The starting design is a 91-residue minibinder that lays its three-stranded sheet against a helix of a NIPSNAP protein from Alphaproteobacteria. All structures and outcomes described here are computed predictions, assessed at the binding interface, rather than measurements.

Target sequence: MPQIIEILLYKLTPGTGGAFFETMQSISVPLHKQNGIDVVWHGQSMHDPDGYGLIRAFADMPALEAAQSALYASEAWRAGPREAIVSRIVTATRIVIPMNADAVNGLRKQGYYAHSAGS

Starting design: SELKEIARAYLEENKDELRAIVEQLSGKPADLSDMQVFNAEEVENDLGILYEVGVIITWENGRSGKLRVYLSIKDGSIVSVELDPAVAFEQ

Predicted structure:
Amino acid sequence: MPQIIEILLYKLTPGTGGAFFETMQSISVPLHKQNGIDVVWHGQSMHDPDGYGLIRAFADMPALEAAQSALYASEAWRAGPREAIVSRIVTATRIVIPMNADAVNGLRKQGYYAHSAGS
Amino acid sequence: SELKEIARAYLEENKDELRAIVEQLSGKPADLSDMQVFNAEEVENDLGILYEVGVIITWENGRSGKLRVYLSIKDGSIVSVELDPAVAFEQ
């Protein structure tokens, strides 16, 4: 059961927000799930297409550290999406806060967001 | 992509020096065995014409680091190295 979430906020290279979302959605998020990491939400910021958010849930801090270290050391990450993801991040900030499972599910129900012209 | 290959070759030639600089700047061990050159450009500044090279490396905890490396276009020697913020690589 998740008891913490990590919230990451990125500033991306100008103009790359859409491509970043596509890489996250098609490659990085599936890879996270394959490695047992719960990506609760990801997407472009509504106010800035090159602002980006990522919310991941974990049982506790040791679980977060172990899971992320294993993912980022993996060949699938290093030979897969790493270059496309890491090259586009200009800055990143994160917080890790307590969050019970019901609250996590509330965030998950919001769905992902991208700056498509789909209205 | 040809310029990225040239830059990678120069970085491999200077790998021990690059590692020492990165460790000095970061205060932690660096593993350059899987470094990726994601960008390379010819730039001009007060030091003349250089290659500005974007490089992804792996820290000992498996997380990525990002460098900006300036190389001499004459012989590929390292002119300077900048670390991007460490938190940029916690995805």

Binder Asp34 forms salt bridges with target Arg78 and Arg82, and binder Gln36 and Thr58 also hydrogen-bond to Arg82. Binder Phe38, Ile56 and Ser64 cover the target surface around Glu83, Val86 and Ser87, while binder Lys66 hydrogen-bonds to the backbone where that helix ends. Binder Arg63 reaches target Gln68, and the binder's terminal Gln91 rests against target Tyr10, Trp77 and Ile85. Each trial makes swaps in the best binder so far, called the parent sequence.

## Trial 1

With I56V/R63E/Q91N, predicted affinity decreases sharply. The swaps shorten the side chain lying on target Arg82, Glu83 and Val86, reverse the charge beside target Gln68, and trim the terminal residue. No reliable binding pose emerges, and their effects cannot be separated.

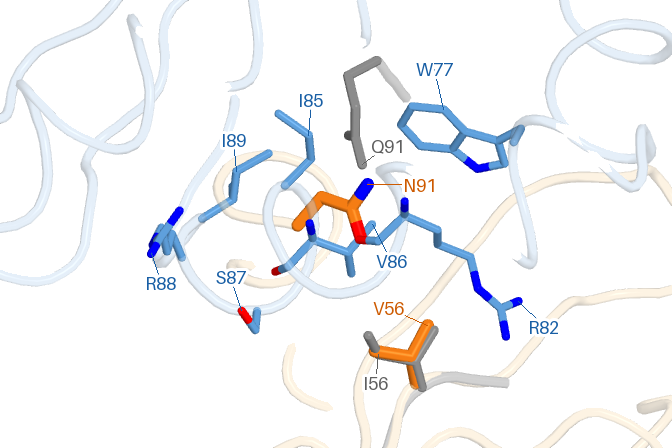
Q91N and I56V overlaid on the parent pose, with old side chains gray, new ones orange, and target residues including Trp77, Arg82 and Val86 blue. Here and below, any dashes link polar atoms that lie close in one sampled model; the description keeps to bonds found in a majority of the models.

## Trial 2

D84N increases predicted affinity, and this variant becomes the parent sequence. Binder Asp84 has no stable contact and asparagine only grazes target Val90, so direct contacts explain little, though losing the charge may help. In this model, binder Glu90 pairs with target Arg94.

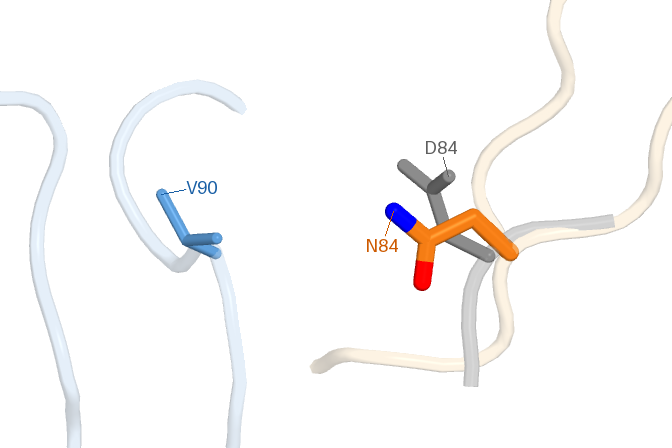
D84N beside target Val90.

## Trial 3

R63E alone causes a large decrease in predicted affinity. Binder Arg63 only brushes target Glu65 and Tyr72 in the parent, yet the variant cannot be placed with confidence. Repulsion between the new glutamate and Glu65 is a plausible cause.

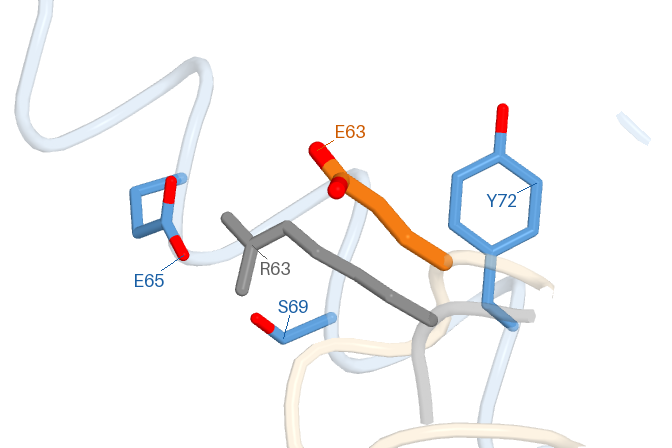
R63E overlaid on the parent pose, with target Glu65, Ser69 and Tyr72.

## Trial 4

For I56Y/N61S/K66Y, predicted affinity decreases steeply. In the parent, binder Asn61 is peripheral, but Ile56 sits on the target helix and Lys66 bonds to the backbone of target Val86, Ser87 and Ile89. Tyrosines may be too bulky here, although there is no dependable pose to confirm it.

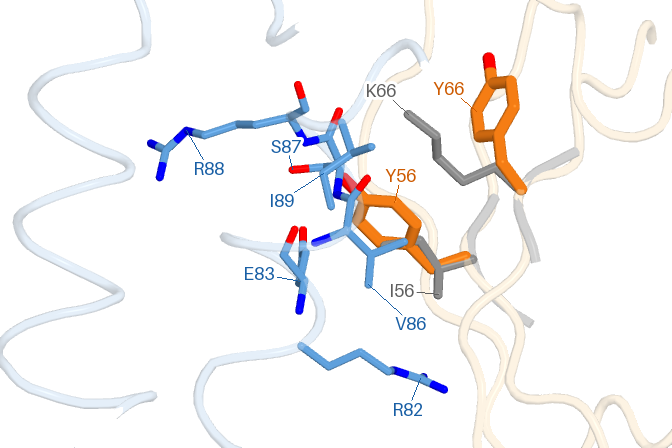
I56Y and K66Y overlaid on the parent pose, with target Arg82, Val86 and Ile89.

## Trial 5

Q36F/R63K/E90F decreases predicted affinity. Binder residue 36 trades its hydrogen bond to target Arg82 for packing against Glu83, and binder residue 90 leaves its salt bridge with target Arg94 for Trp77 and Val86. Binder Lys63 makes little contact. The pose shifts and binder Asp34 and Phe38 lose contacts, suggesting that the new packing does not repay what it displaces.

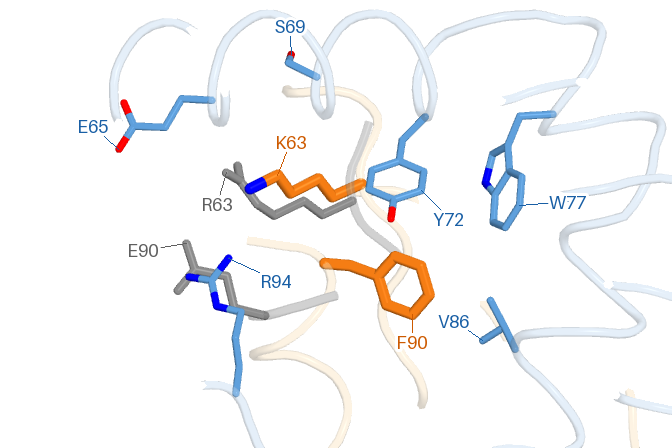
E90F and R63K with target Tyr72, Trp77, Val86 and Arg94.

## Trial 6

K4R/S64Q greatly decreases predicted affinity, leaving the pose uncertain. Binder Lys4 hardly reaches the target, whereas the small Ser64 lies against target Val86. Crowding by glutamine is a reasonable guess, but neither swap is tested alone.

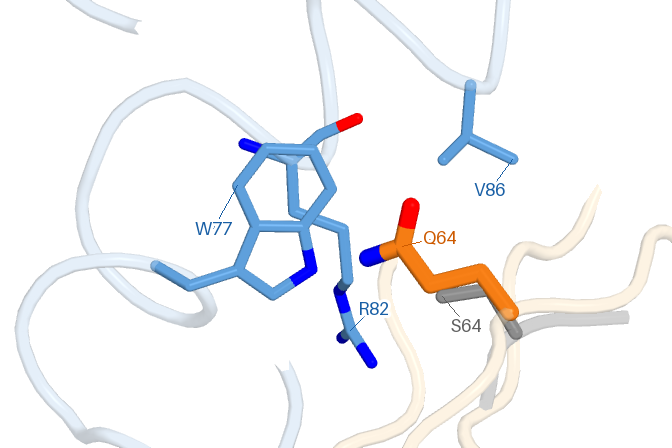
S64Q overlaid on the parent pose, with target Trp77, Arg82 and Val86.

## Trial 7

With K66R, predicted affinity decreases. Arginine keeps the hydrogen bonds to the backbone of target Val86, Ser87 and Ile89 but loses lysine's packing against Val86, and binder Ile56 parts from target Ser87. Shape appears to matter here as well as charge.

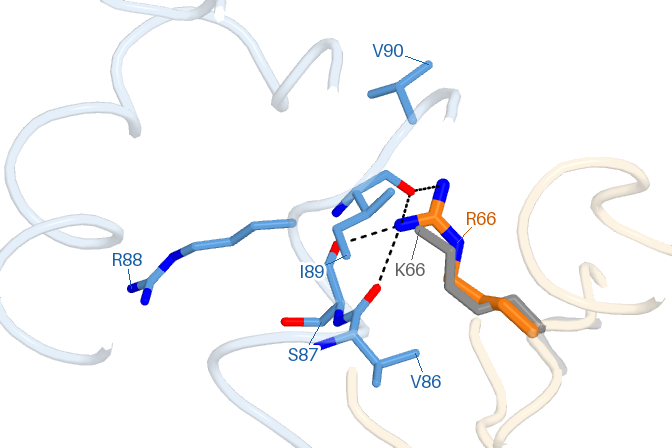
K66R with target Val86, Ser87 and Ile89.

## Trial 8

D34N/R63M brings a steep decrease in predicted affinity and no trustworthy pose. Asparagine cannot reproduce the salt bridges from binder Asp34 to target Arg78 and Arg82, and methionine removes the positive charge near target Glu65. Either loss could contribute.

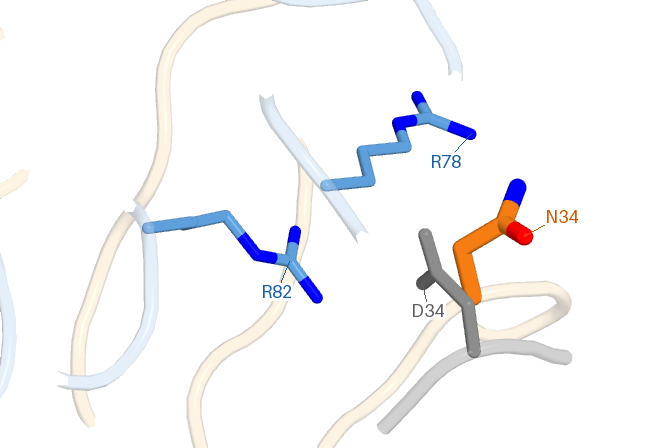
D34N with target Arg78 and Arg82.

## Trial 9

After V37N/I57G, predicted affinity decreases markedly, and the binder finds no clear placement. Both original residues scarcely meet the target. Valine and isoleucine favor strands far more than asparagine and glycine do, so the swaps may destabilize the binder's own sheet.

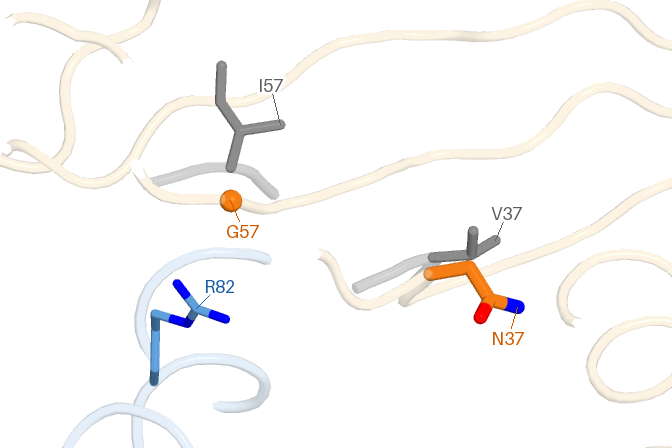
V37N and I57G with target Arg82.

## Trial 10

Q36F/A88Q sharply decreases predicted affinity. Binder Gln88 merely skims target Ala92, while binder Phe36 again gives up the bond to target Arg82 and lies on Glu83. As in trial 5, binder Asp34 and Phe38 lose contacts, which casts suspicion on the shared swap.

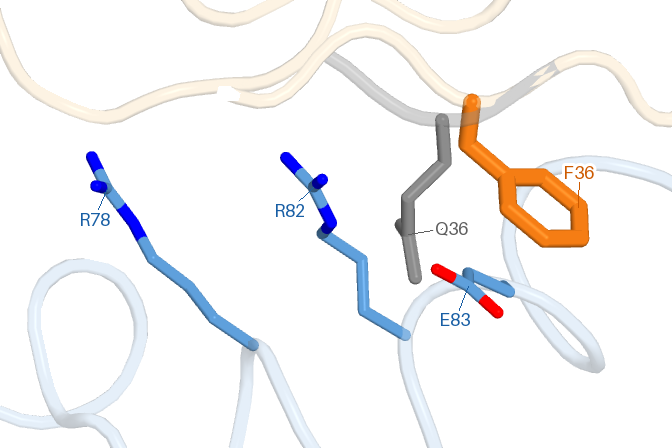
Q36F with target Arg78, Arg82 and Glu83.

## Trial 11

A86H leaves predicted affinity essentially unchanged and is not kept. Histidine rests against target Thr91 just as alanine does. Binder Asp34 loses its packing against target Arg78, and binder Glu90 its salt bridge to target Arg94, with no evident net cost.

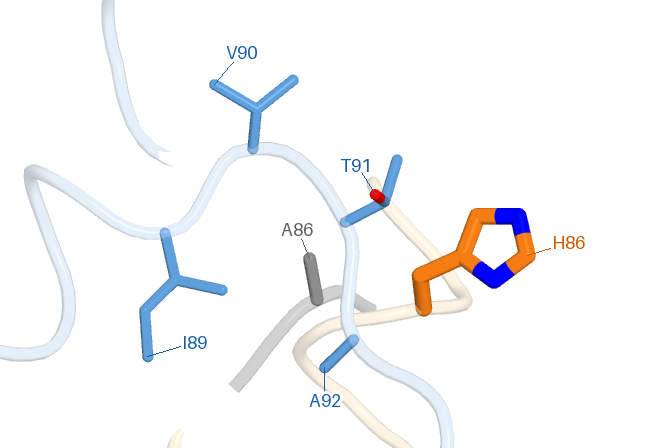
A86H with target Ile89, Thr91 and Ala92.

## Trial 12

With T58S/F89Y, predicted affinity increases, and both swaps enter the parent sequence. Serine preserves the hydrogen bond to target Arg82. Binder Phe89 has no lasting contact, but tyrosine lies along target Ala92, Thr93 and Arg94, while binder Glu90 moves from Arg94 to target Tyr72. The added packing may explain the gain, though neither swap is isolated.

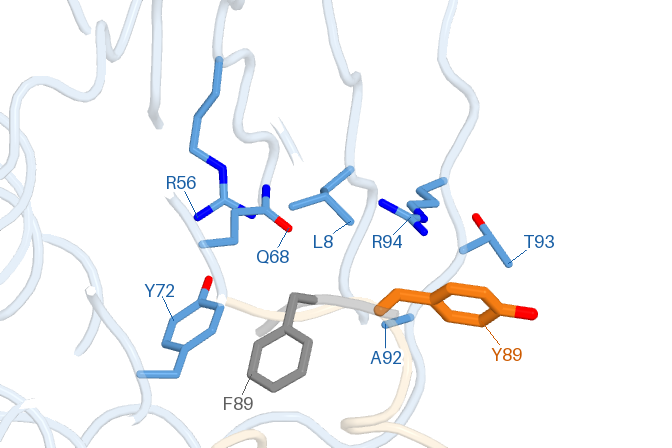
F89Y with target Tyr72, Ala92, Thr93 and Arg94.

## Trial 13

D46S/S58A/E90A decreases predicted affinity. Binder residue 46 stays off the interface, Ala58 lacks the hydroxyl that bonds to target Arg82, and binder Ala90 retains only glancing contacts. Binder Asp34 also loses its backbone bond to that arginine, so a looser hold on it may outweigh contacts gained elsewhere.

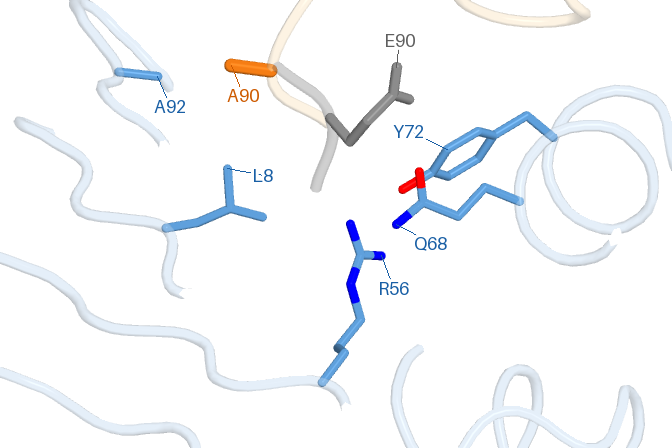
E90A with target Leu8, Tyr72 and Ala92.

## Trial 14

For Q36F/I57L, the decrease in predicted affinity is large. Binder residue 57 remains marginal to the interface. Phenylalanine once more forfeits the hydrogen bond to target Arg82 and seems to displace binder Phe38 from target Glu83.

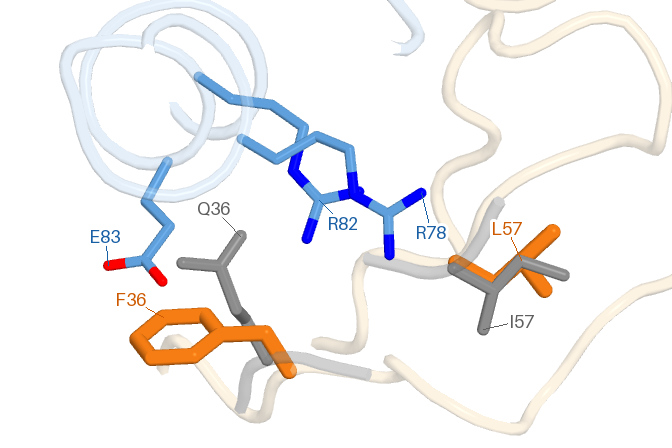
Q36F and I57L with target Arg78, Arg82 and Glu83.

## Trial 15

K66Y/E90N strongly decreases predicted affinity, with no credible pose. Tyrosine lacks the charged amine with which binder Lys66 caps the target helix, a likely cost here and in trial 4. Replacing binder Glu90, which lies against target Tyr72, may also contribute.

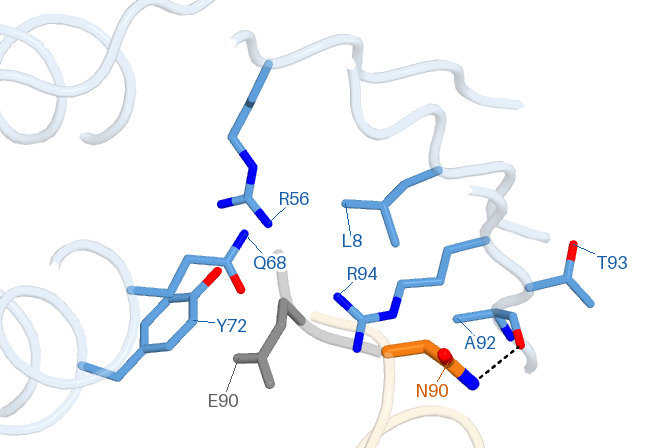
E90N with target Arg56, Tyr72 and Arg94.

## Trial 16

With F38Y/Q91V, predicted affinity holds about steady, and the parent sequence stands. Tyrosine keeps phenylalanine's contacts with target Glu83 and Ser87. Valine extends the terminal contact from target Ile85 to Tyr10, Tyr72, Trp77 and Ile89, while binder Tyr89 loses target Ala92. The broader contact brings no clear benefit.

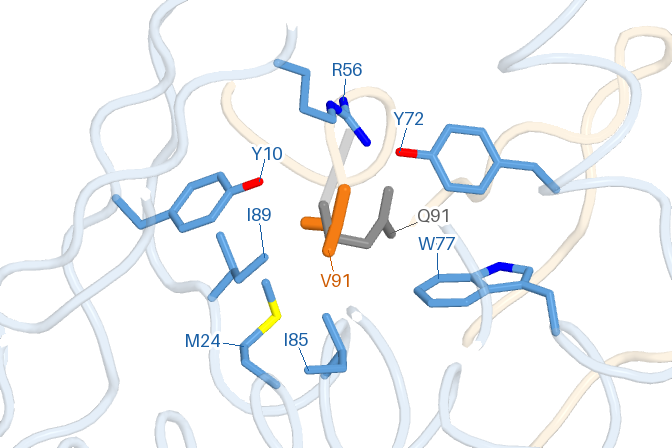
Q91V with target Tyr10, Trp77, Ile85 and Ile89.

## Trial 17

W59F/A86S/E90A increases predicted affinity, and all three swaps are kept. Binder residue 59 has no stable target contact before or after. Binder residue 86 exchanges packing against target Ile89 and Thr91 for packing against Ala92 and a hydrogen bond to its backbone, and binder Asn84 now bonds to the backbone of target Val90. Binder residue 90 leaves target Tyr72 and rests on Tyr10. Better pairing with the target strand may underlie the gain, but no single swap can be credited.

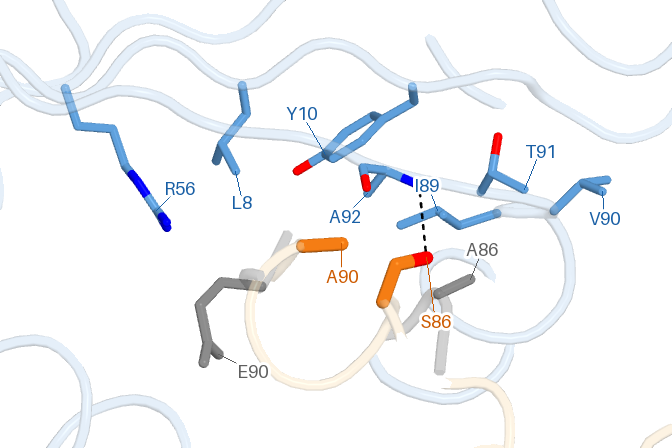
E90A and A86S with target Tyr10, Val90, Thr91 and Ala92.

## The resulting design

The best design carries T58S/W59F/D84N/A86S/F89Y/E90A. Its predicted affinity is far above that of the start, and its interface is modelled with confidence.

Final sequence: SELKEIARAYLEENKDELRAIVEQLSGKPADLSDMQVFNAEEVENDLGILYEVGVIISFENGRSGKLRVYLSIKDGSIVSVELNPSVAYAQ

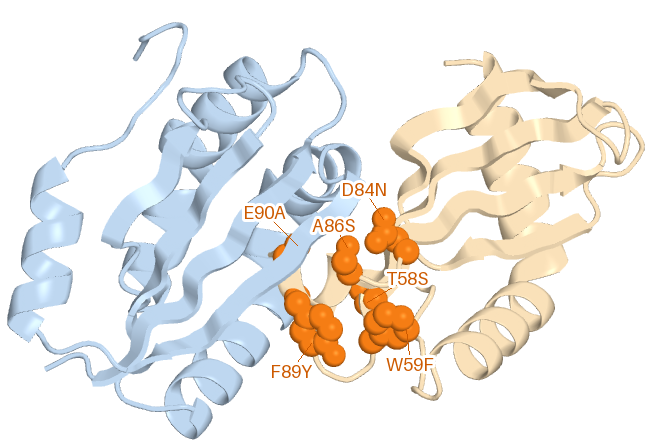
The whole final complex, with the target pale blue, the binder pale orange and side chains that differ from the start as orange spheres.

The predictions favor a binder that meets target Arg78 and Arg82 with an acid at position 34, an amide at 36 and a small hydroxyl at 58. Along the target helix, they favor an aromatic ring at binder position 38, isoleucine at 56, a small residue at 64 and lysine at 66, with arginine at 63, which in the final model pairs with target Glu65. Neutral polar side chains at binder positions 84 and 86 suit the backbone of the target strand, and the tail tolerates more variation.

They disfavor an acid at binder position 63 and even arginine at 66. On the weaker evidence of combined swaps, they also disfavor phenylalanine at 36, extra bulk at 56, 64 or 66, loss of the charge at 34 or the hydroxyl at 58, and poor strand formers within the sheet.